Designing an antibody Fv against a bacterial regulator of anaerobic benzoate catabolism

Target, the anaerobic benzoate catabolism transcriptional regulator: MNLHEIGHWIKANRRVKKLTQAEMAKKCGISRVTLGKLERGEFGNTSVIALYYLVKALGYEIDFKPIRNFGLPTLDEIAEAKANKT

Starting Fv: VH: QVQLVQSGAEVKKPGASVKVSCKASGYTFIPGGIHWVRQAPGQGLEWMGETHWNDPDVTYNEKFKGKATMTRDTSTSTAYMELSSLRSEDTAVYYCTIELVNEEYEQYWGQGTLVTVSS VL: DIVMTQTPLSLSVTPGQPASISCRSSQSLVDDDGYNLLEWYLQKPGQSPKLLIYKASDRFSGVPDRFSGSGSGTGFTLKISRVEAEDVGVYYCFQSRSFPDTFGGGTKLEIK

The predicted pose of the binder on its target:
Amino acid sequence: MNLHEIGHWIKANRRVKKLTQAEMAKKCGISRVTLGKLERGEFGNTSVIALYYLVKALGYEIDFKPIRNFGLPTLDEIAEAKANKT
Amino acid sequence: QVQLVQSGAEVKKPGASVKVSCKASGYTFIPGGIHWVRQAPGQGLEWMGETHWNDPDVTYNEKFKGKATMTRDTSTSTAYMELSSLRSEDTAVYYCTIELVNEEYEQYWGQGTLVTVSS
Amino acid sequence: DIVMTQTPLSLSVTPGQPASISCRSSQSLVDDDGYNLLEWYLQKPGQSPKLLIYKASDRFSGVPDRFSGSGSGTGFTLKISRVEAEDVGVYYCFQSRSFPDTFGGGTKLEIK
Repeated sequence: MNLHEIGHWIKANRRVKKLTQAEMAKKCGISRVTLGKLERGEFGNTSVIALYYLVKALGYEIDFKPIRNFGLPTLDEIAEAKANKT
Repeated sequence: QVQLVQSGAEVKKPGASVKVSCKASGYTFIPGGIHWVRQAPGQGLEWMGETHWNDPDVTYNEKFKGKATMTRDTSTSTAYMELSSLRSEDTAVYYCTIELVNEEYEQYWGQGTLVTVSS
Repeated sequence: DIVMTQTPLSLSVTPGQPASISCRSSQSLVDDDGYNLLEWYLQKPGQSPKLLIYKASDRFSGVPDRFSGSGSGTGFTLKISRVEAEDVGVYYCFQSRSFPDTFGGGTKLEIK
């Protein structure tokens, strides 16, 4: 997900919970201004701790997915796929 | 049970400063927002600004920028408001309030701190 | 700043009778999602203010159902269906739509 996609996701999940920006900000312990920035995908001057608590308040956790060979399979992966077709 | 306890009444001379404290107890997690509200004798309520536990941003009512400095210490669950260059017009009861959202919206008020500025 | 104008300035009400307090804002309190960012508070004599109503019509936890809020945009009303002795105090409306957040001037409710 890019930053704007994350911002849209935050806004959509807040609206599903029927919370105002102010109410969601209170739930996270962050300012109403910070929440507005995050929902617009403006992460440049916002705290990582604000993002952490926001994601947690929405009922999610941060997980890391490896970027795998820029989306291309390795020769070993191709070989394994061919072997499994037998 | 959540309780907010503010520091005691203060009598100050014009030009001095005062620091009002607001200690939260009875919580196992960081409260959401901390607001400061003043009430001059016989007058209504006036919102001064807010701080947040998980955000370094402080939002001031422009009227109080340069007069008030709002800080917090998350390790002691204490919010502070310092008033500088006190004048007689700063005589008021100063309230802190905290807000949080768990399953439902919760709001708590301190007992108020009377600051009297007289020569 | 959004100016919040309350009427009346004071009320004197016979116990068991209804009461109605109006609040008018100088600008719309509706946010981008359609919520009215208007709250009502009661400050009983010698006490800190306490929240009664938020989002114009949502009753705060523990507030008796004789209190109700209504209105949208710039005009709002707090109603008490049957006034009781413990309802004495000053009622304030409050907006958080635009900084700085602002209170109305207050409405004093007394029992006659």

The site covered helices and loops rich in basic residues, including R14, R15, K26, K27 and R32. The light chain met R14, R15, K18, T20 and E23. Heavy-chain CDR-H3 faced K26 and K27, CDR-H2 followed the stretch from C28 to T34, and both chains converged on R32.

Binder residues carry the prefix H: or L: and are numbered sequentially along each chain, not by an antibody scheme; target residues have no prefix. All structures and effects on binding were computed, not measured. Each mutant was built on and compared with the reference, the best design up to that point.

The first mutation, H:P31E, replaced a CDR-H1 proline that only grazed G29. Predicted affinity turned out unchanged. The glutamate brushed K26, K27 and G29 without forming a salt bridge, and H:H52 gained contacts with G29 and I30. Merely placing an acid near the lysines was apparently not enough, and the proline stayed.

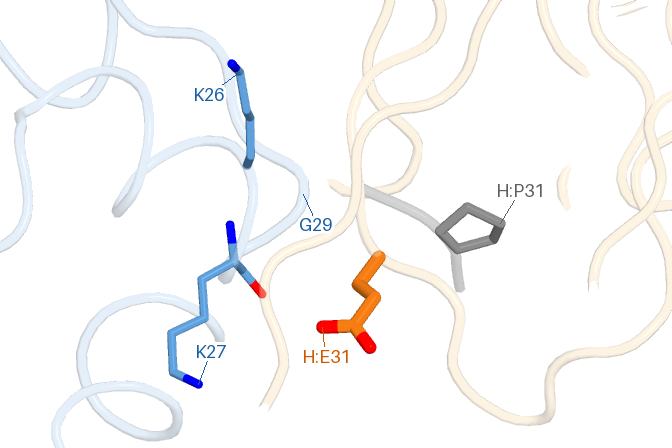
H:P31E beside K26, K27 and G29, with the old side chain gray, the new one orange and target residues blue. Throughout, dashed lines are the polar contacts of just the one model drawn; the description keeps to bonds found in a majority of the models.

H:T59L changed a CDR-H2 threonine that had no lasting contact with the target. Its computed effect on binding was favorable. The leucine rested against V33, while L:F99 lost its packing there; H:D55 gained contact with A50 and gave up a hydrogen bond to S31. A longer aliphatic side chain probably suited the nonpolar surface of V33. This mutant became the reference.

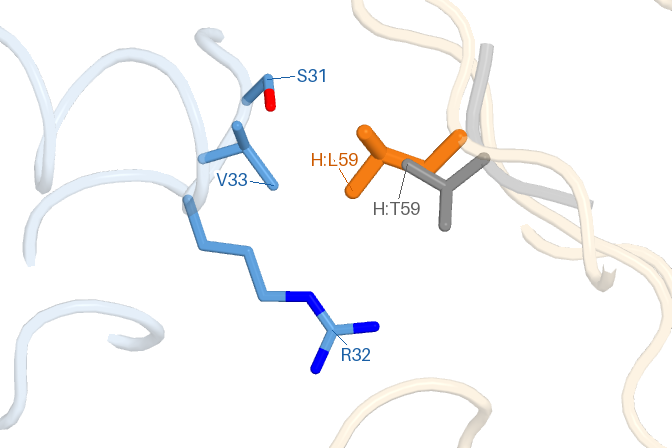
H:T59L with S31, R32 and V33.

In CDR-L3, L:F99L replaced a phenylalanine that now only skimmed R32. The mutant was predicted to be a better binder than the reference. The leucine touched R32 and V33 lightly, so the contacts offered little explanation, although a smaller, more flexible side chain may have fitted more easily. The mutation was carried forward.

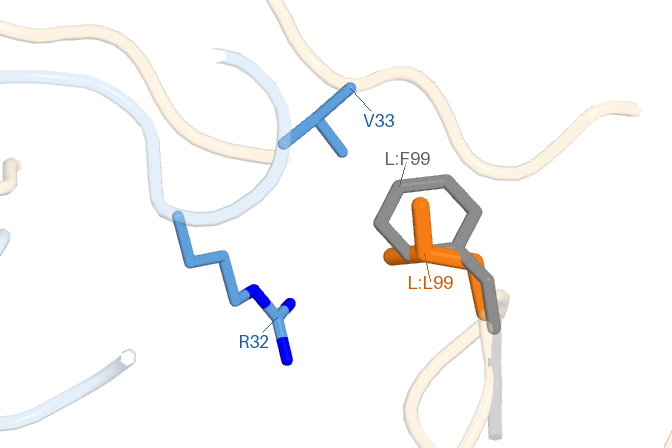
L:F99L with R32 and V33.

H:Y105S removed a CDR-H3 ring that made marginal contact with K26 in the reference. Modelled affinity was about the same. The serine made no steady contact, suggesting that the tyrosine had contributed little in this setting. The reference kept its tyrosine.

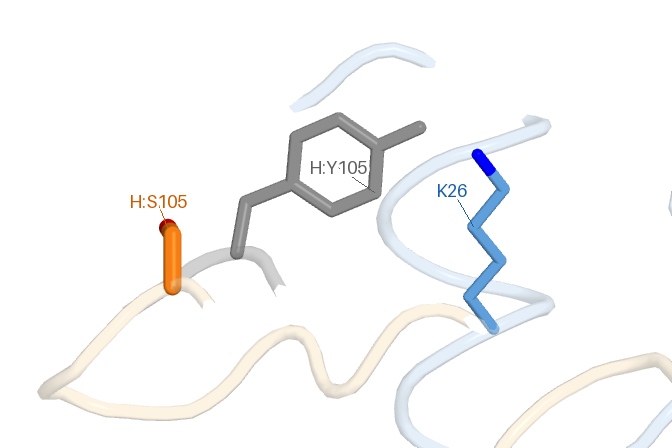
H:Y105S near K26.

The next mutant combined H:V101P and L:D33E. The valine lay against K26 and K27, and the aspartate formed salt bridges with R14 and R15. The predicted effect on binding was detrimental. Both replacements kept these contacts, but CDR-H2 shifted: among other changes, H:D57 lost its hold on S31, and H:N54 traded Y53 for I49. Proline may have constrained its loop, or the longer acid may have displaced the Fv; the two could not be separated. Neither was kept.

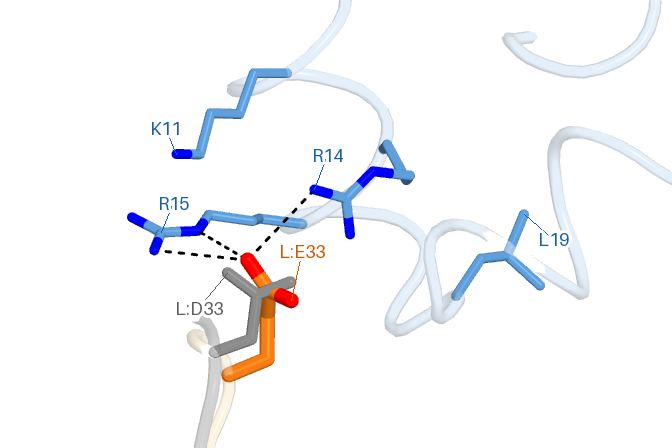
L:D33E with K11, R14, R15 and L19.

H:L59F put an aromatic ring in place of the leucine, which by now lay against both R32 and V33. This was likely a poorer binder than the reference, according to the prediction. The ring contacted S31 and V33 but not R32, and H:D55 replaced H:D57 in hydrogen bonding to the S31 side chain. Since leucine outperformed both threonine and phenylalanine, the position seemed to need nonpolar reach without excess bulk. Leucine remained.

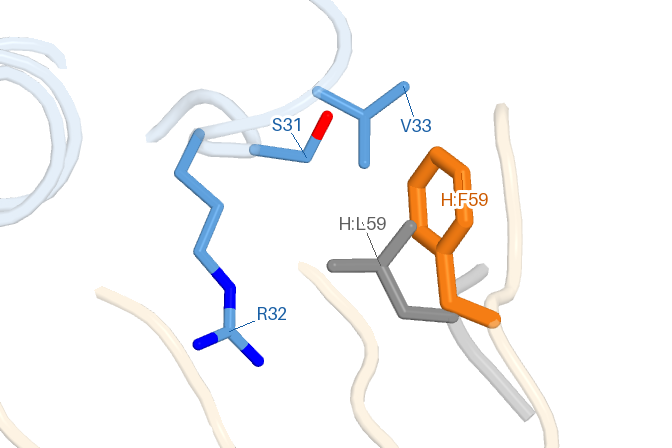
H:L59F with S31, R32 and V33.

H:P56T replaced the CDR-H2 proline resting on S47. Computed affinity following the mutation was unchanged. The threonine made no stable contact with the target, which implied that the S47 contact was worth little. The reference stood.

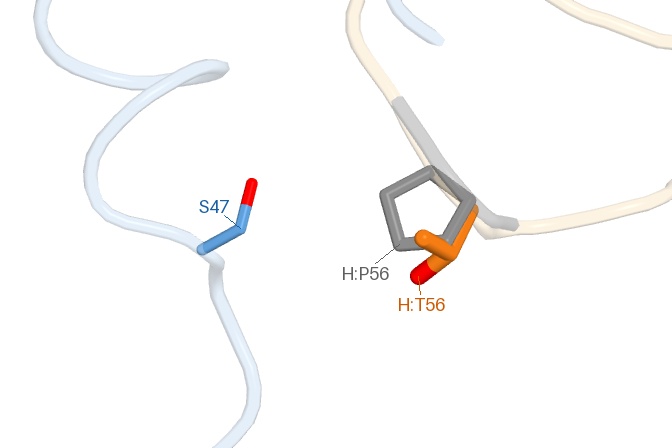
H:P56T near S47.

H:P56E exchanged the same proline, again in contact with S47, for an acid. The modelled effect on binding was neutral. Glutamate also found no steady partner, supporting the view that this was a tolerant position at the edge of the site. Proline was retained.

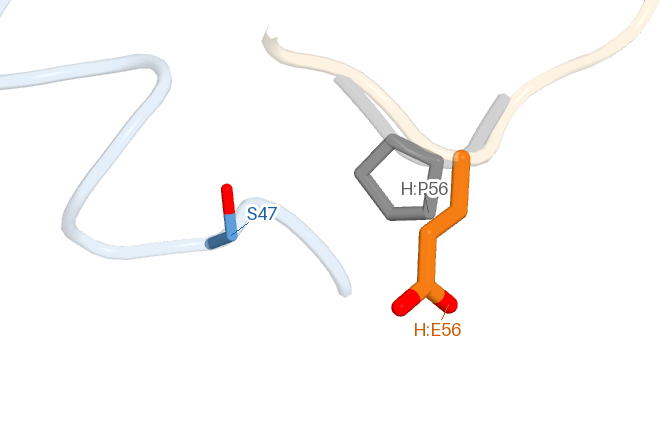
H:P56E near S47.

L:D101Y replaced the CDR-L3 aspartate that formed a salt bridge with R32. The mutant was expected to bind less well than the reference. Tyrosine only grazed R32 and V33, the salt bridge from H:E50 to R32 also disappeared, and H:D57 lost S31. The two acids had probably held the arginine cooperatively, an arrangement that a bulky neutral ring could not sustain. The mutation was discarded.

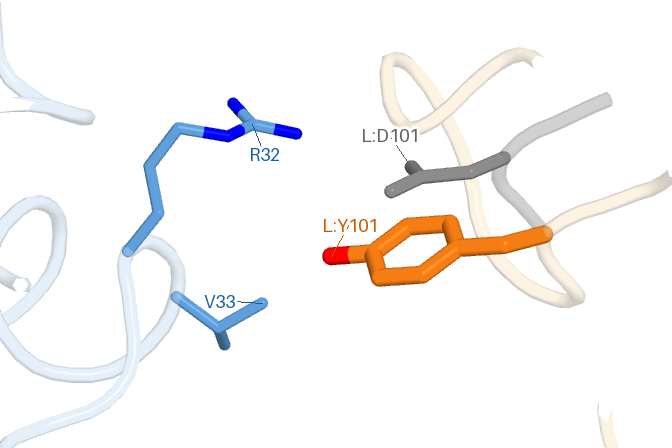
L:D101Y with R32 and V33.

L:L37V and L:S96A were introduced together. The leucine touched T20 lightly, and the serine hydrogen bonded to R32 through its backbone. Predicted affinity stayed level. The valine fell short of the target and L:Y35 lost its hydrogen bond to the K18 backbone, but alanine preserved the bond to R32, as a main-chain interaction allows. The lost contacts appeared to be minor, and the reference was left as it was.

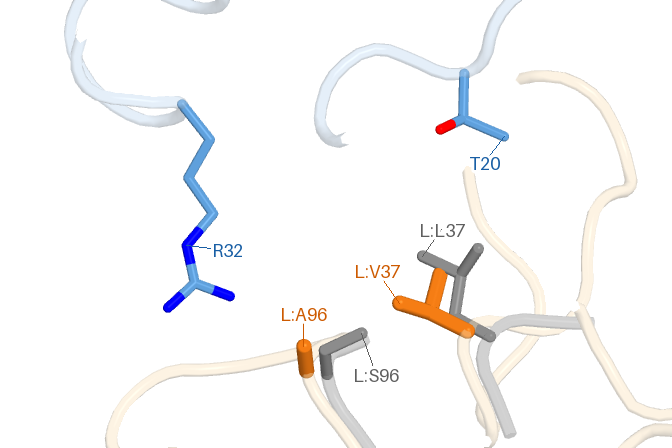
L:S96A and L:L37V with R32 and T20.

L:S96Q placed a longer polar side chain on that same serine backbone, which was bonded to R32. Its effect on binding was predicted to be neutral. The bond persisted and glutamine added no new contact. With serine, alanine and glutamine all accepted, the main chain seemed to do the work here. Serine stayed.

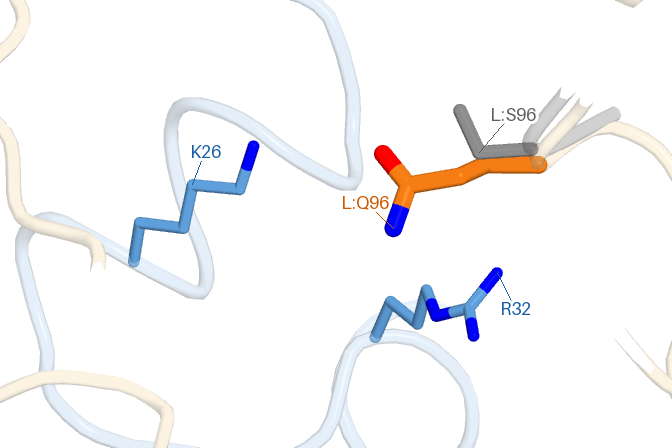
L:S96Q with K26 and R32.

L:D33E was next paired with L:L99E. The aspartate bridged R14 and R15, while the leucine lightly touched R32 and V33. The prediction made this a far poorer binder than the reference. L:E33 kept its salt bridges and L:E99 formed a new one with R32, while H:L59 gained packing against S31 and H:D57 lost it. Another carboxylate near H:E50 and L:D101 may have cost more in repulsion and desolvation than it returned. However, L:D33E was never tested alone and could have contributed in both mutants that carried it. The pair was dropped.

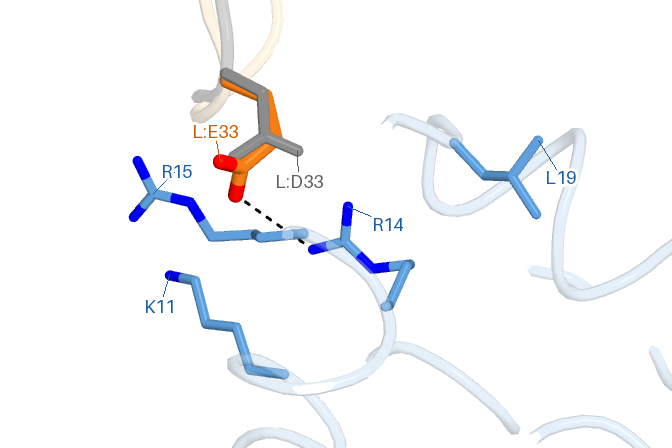
L:D33E with K11, R14, R15 and L19.

H:N102K changed a CDR-H3 asparagine that was in slight contact with K27. Affinity was computed to be unchanged. The lysine hydrogen bonded to K27 through its backbone, so its charged side chain probably played little part. The mutation was not adopted.

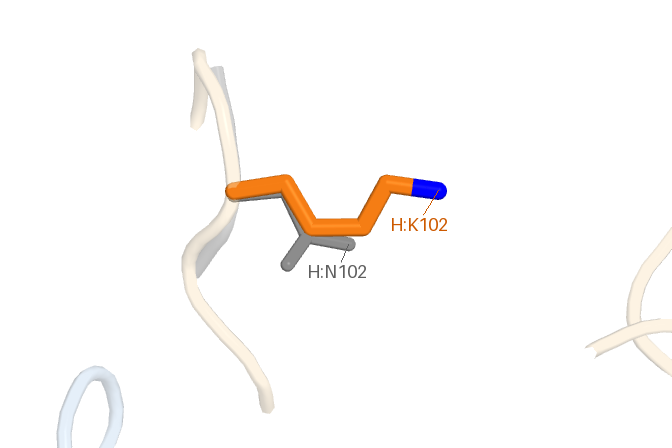
H:N102K, with no target residue close enough to be drawn.

H:V101Y enlarged the valine lying against K26 and K27. The computed effect on binding was neutral. Tyrosine kept those neighbors and reached L19 and E23, and H:Y105 settled against K26. The contacts did not reveal why this wider footprint brought no gain. Valine remained in the reference.

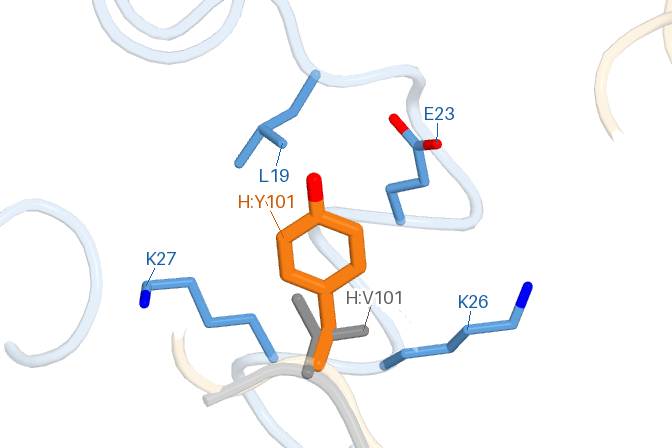
H:V101Y with L19, E23, K26 and K27.

H:P31V was combined with L:Y35I. The proline grazed K26 and G29, while the tyrosine lay against T20 and hydrogen bonded to the K18 backbone. The mutant was predicted to bind more weakly than the reference. Valine brushed K26 through G29, and isoleucine kept T20 but could not form the hydrogen bond. That bond had been lost earlier without a penalty, so the missing ring or an altered CDR-H1 may have mattered instead. Neither mutation could be singled out, and neither was kept.

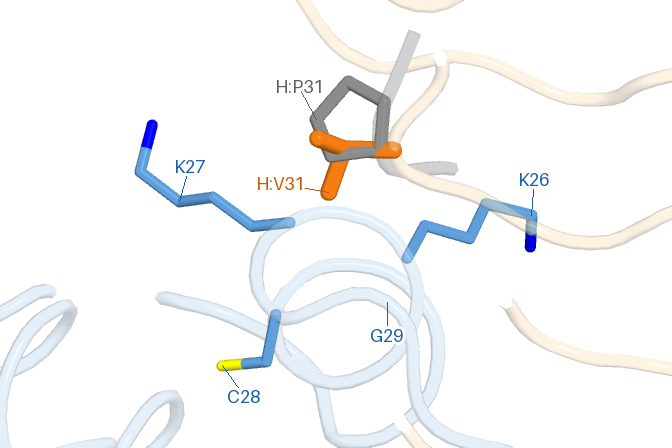
H:P31V with K26, K27, C28 and G29.

H:G33V and H:E99G were made together. The CDR-H1 glycine had no steady target contact, whereas the CDR-H3 glutamate lay along K26 and formed a salt bridge with it. Predicted affinity turned out higher. H:V33 and H:Y105 now pressed against K26, H:G99 hardly reached it, and H:V101 lost its packing there. Removing the glutamate may have made room for valine against the aliphatic stem of the lysine, with packing outweighing the lost charge pair. The gain belonged to the two mutations jointly, and both were kept.

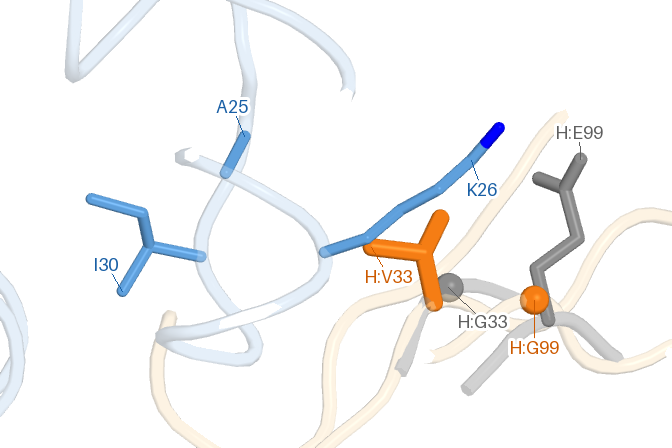
H:G33V and H:E99G with A25, K26 and I30.

This mutant was the best design overall. It carried H:G33V, H:T59L, H:E99G and L:F99L, had a confidently modelled interface, and was predicted to bind far better than the starting Fv.

Final Fv: VH: QVQLVQSGAEVKKPGASVKVSCKASGYTFIPGVIHWVRQAPGQGLEWMGETHWNDPDVLYNEKFKGKATMTRDTSTSTAYMELSSLRSEDTAVYYCTIGLVNEEYEQYWGQGTLVTVSS VL: DIVMTQTPLSLSVTPGQPASISCRSSQSLVDDDGYNLLEWYLQKPGQSPKLLIYKASDRFSGVPDRFSGSGSGTGFTLKISRVEAEDVGVYYCFQSRSLPDTFGGGTKLEIK

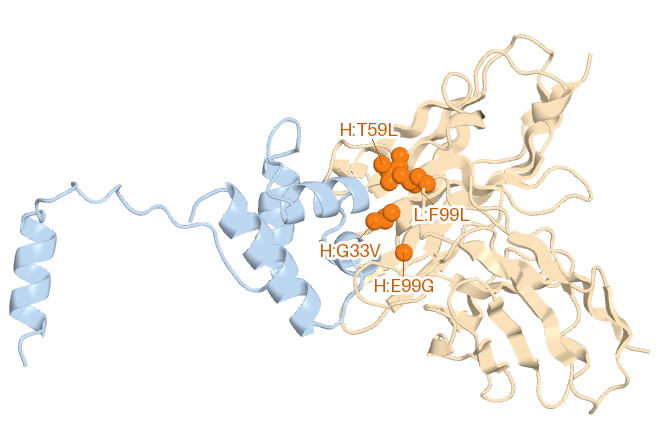
The final complex, with the target pale blue, the binder pale orange and side chains that differ from the start shown as orange spheres.

For this target, the predictions favored acidic partners for R32 at H:50 and L:101, flanked by medium-sized aliphatic residues, with leucine at both H:59 and L:99 near V33. At K26, they favored the combination of valine at H:33 and glycine at H:99 over the original salt bridge. The best design also retained L:D33 against R14 and R15, L:K55 against E23, L:Y35 against T20, and a CDR-H2 hydrogen-bond network from H:W53, H:N54, H:D55 and H:D57 to the stretch from C28 to T34, although none of these was tested alone. Positions H:56, H:102, H:105 and L:96 tolerated the side chains tried.

The predictions argued against aromatic rings at H:59, L:99 and L:101. They also counseled caution with L:D33E, L:L99E, H:V101P, H:P31V and L:Y35I, each seen only in unfavorable pairs. Basic as the site was, the models favored well-fitted nonpolar side chains beside the existing charge pairs over additional acids.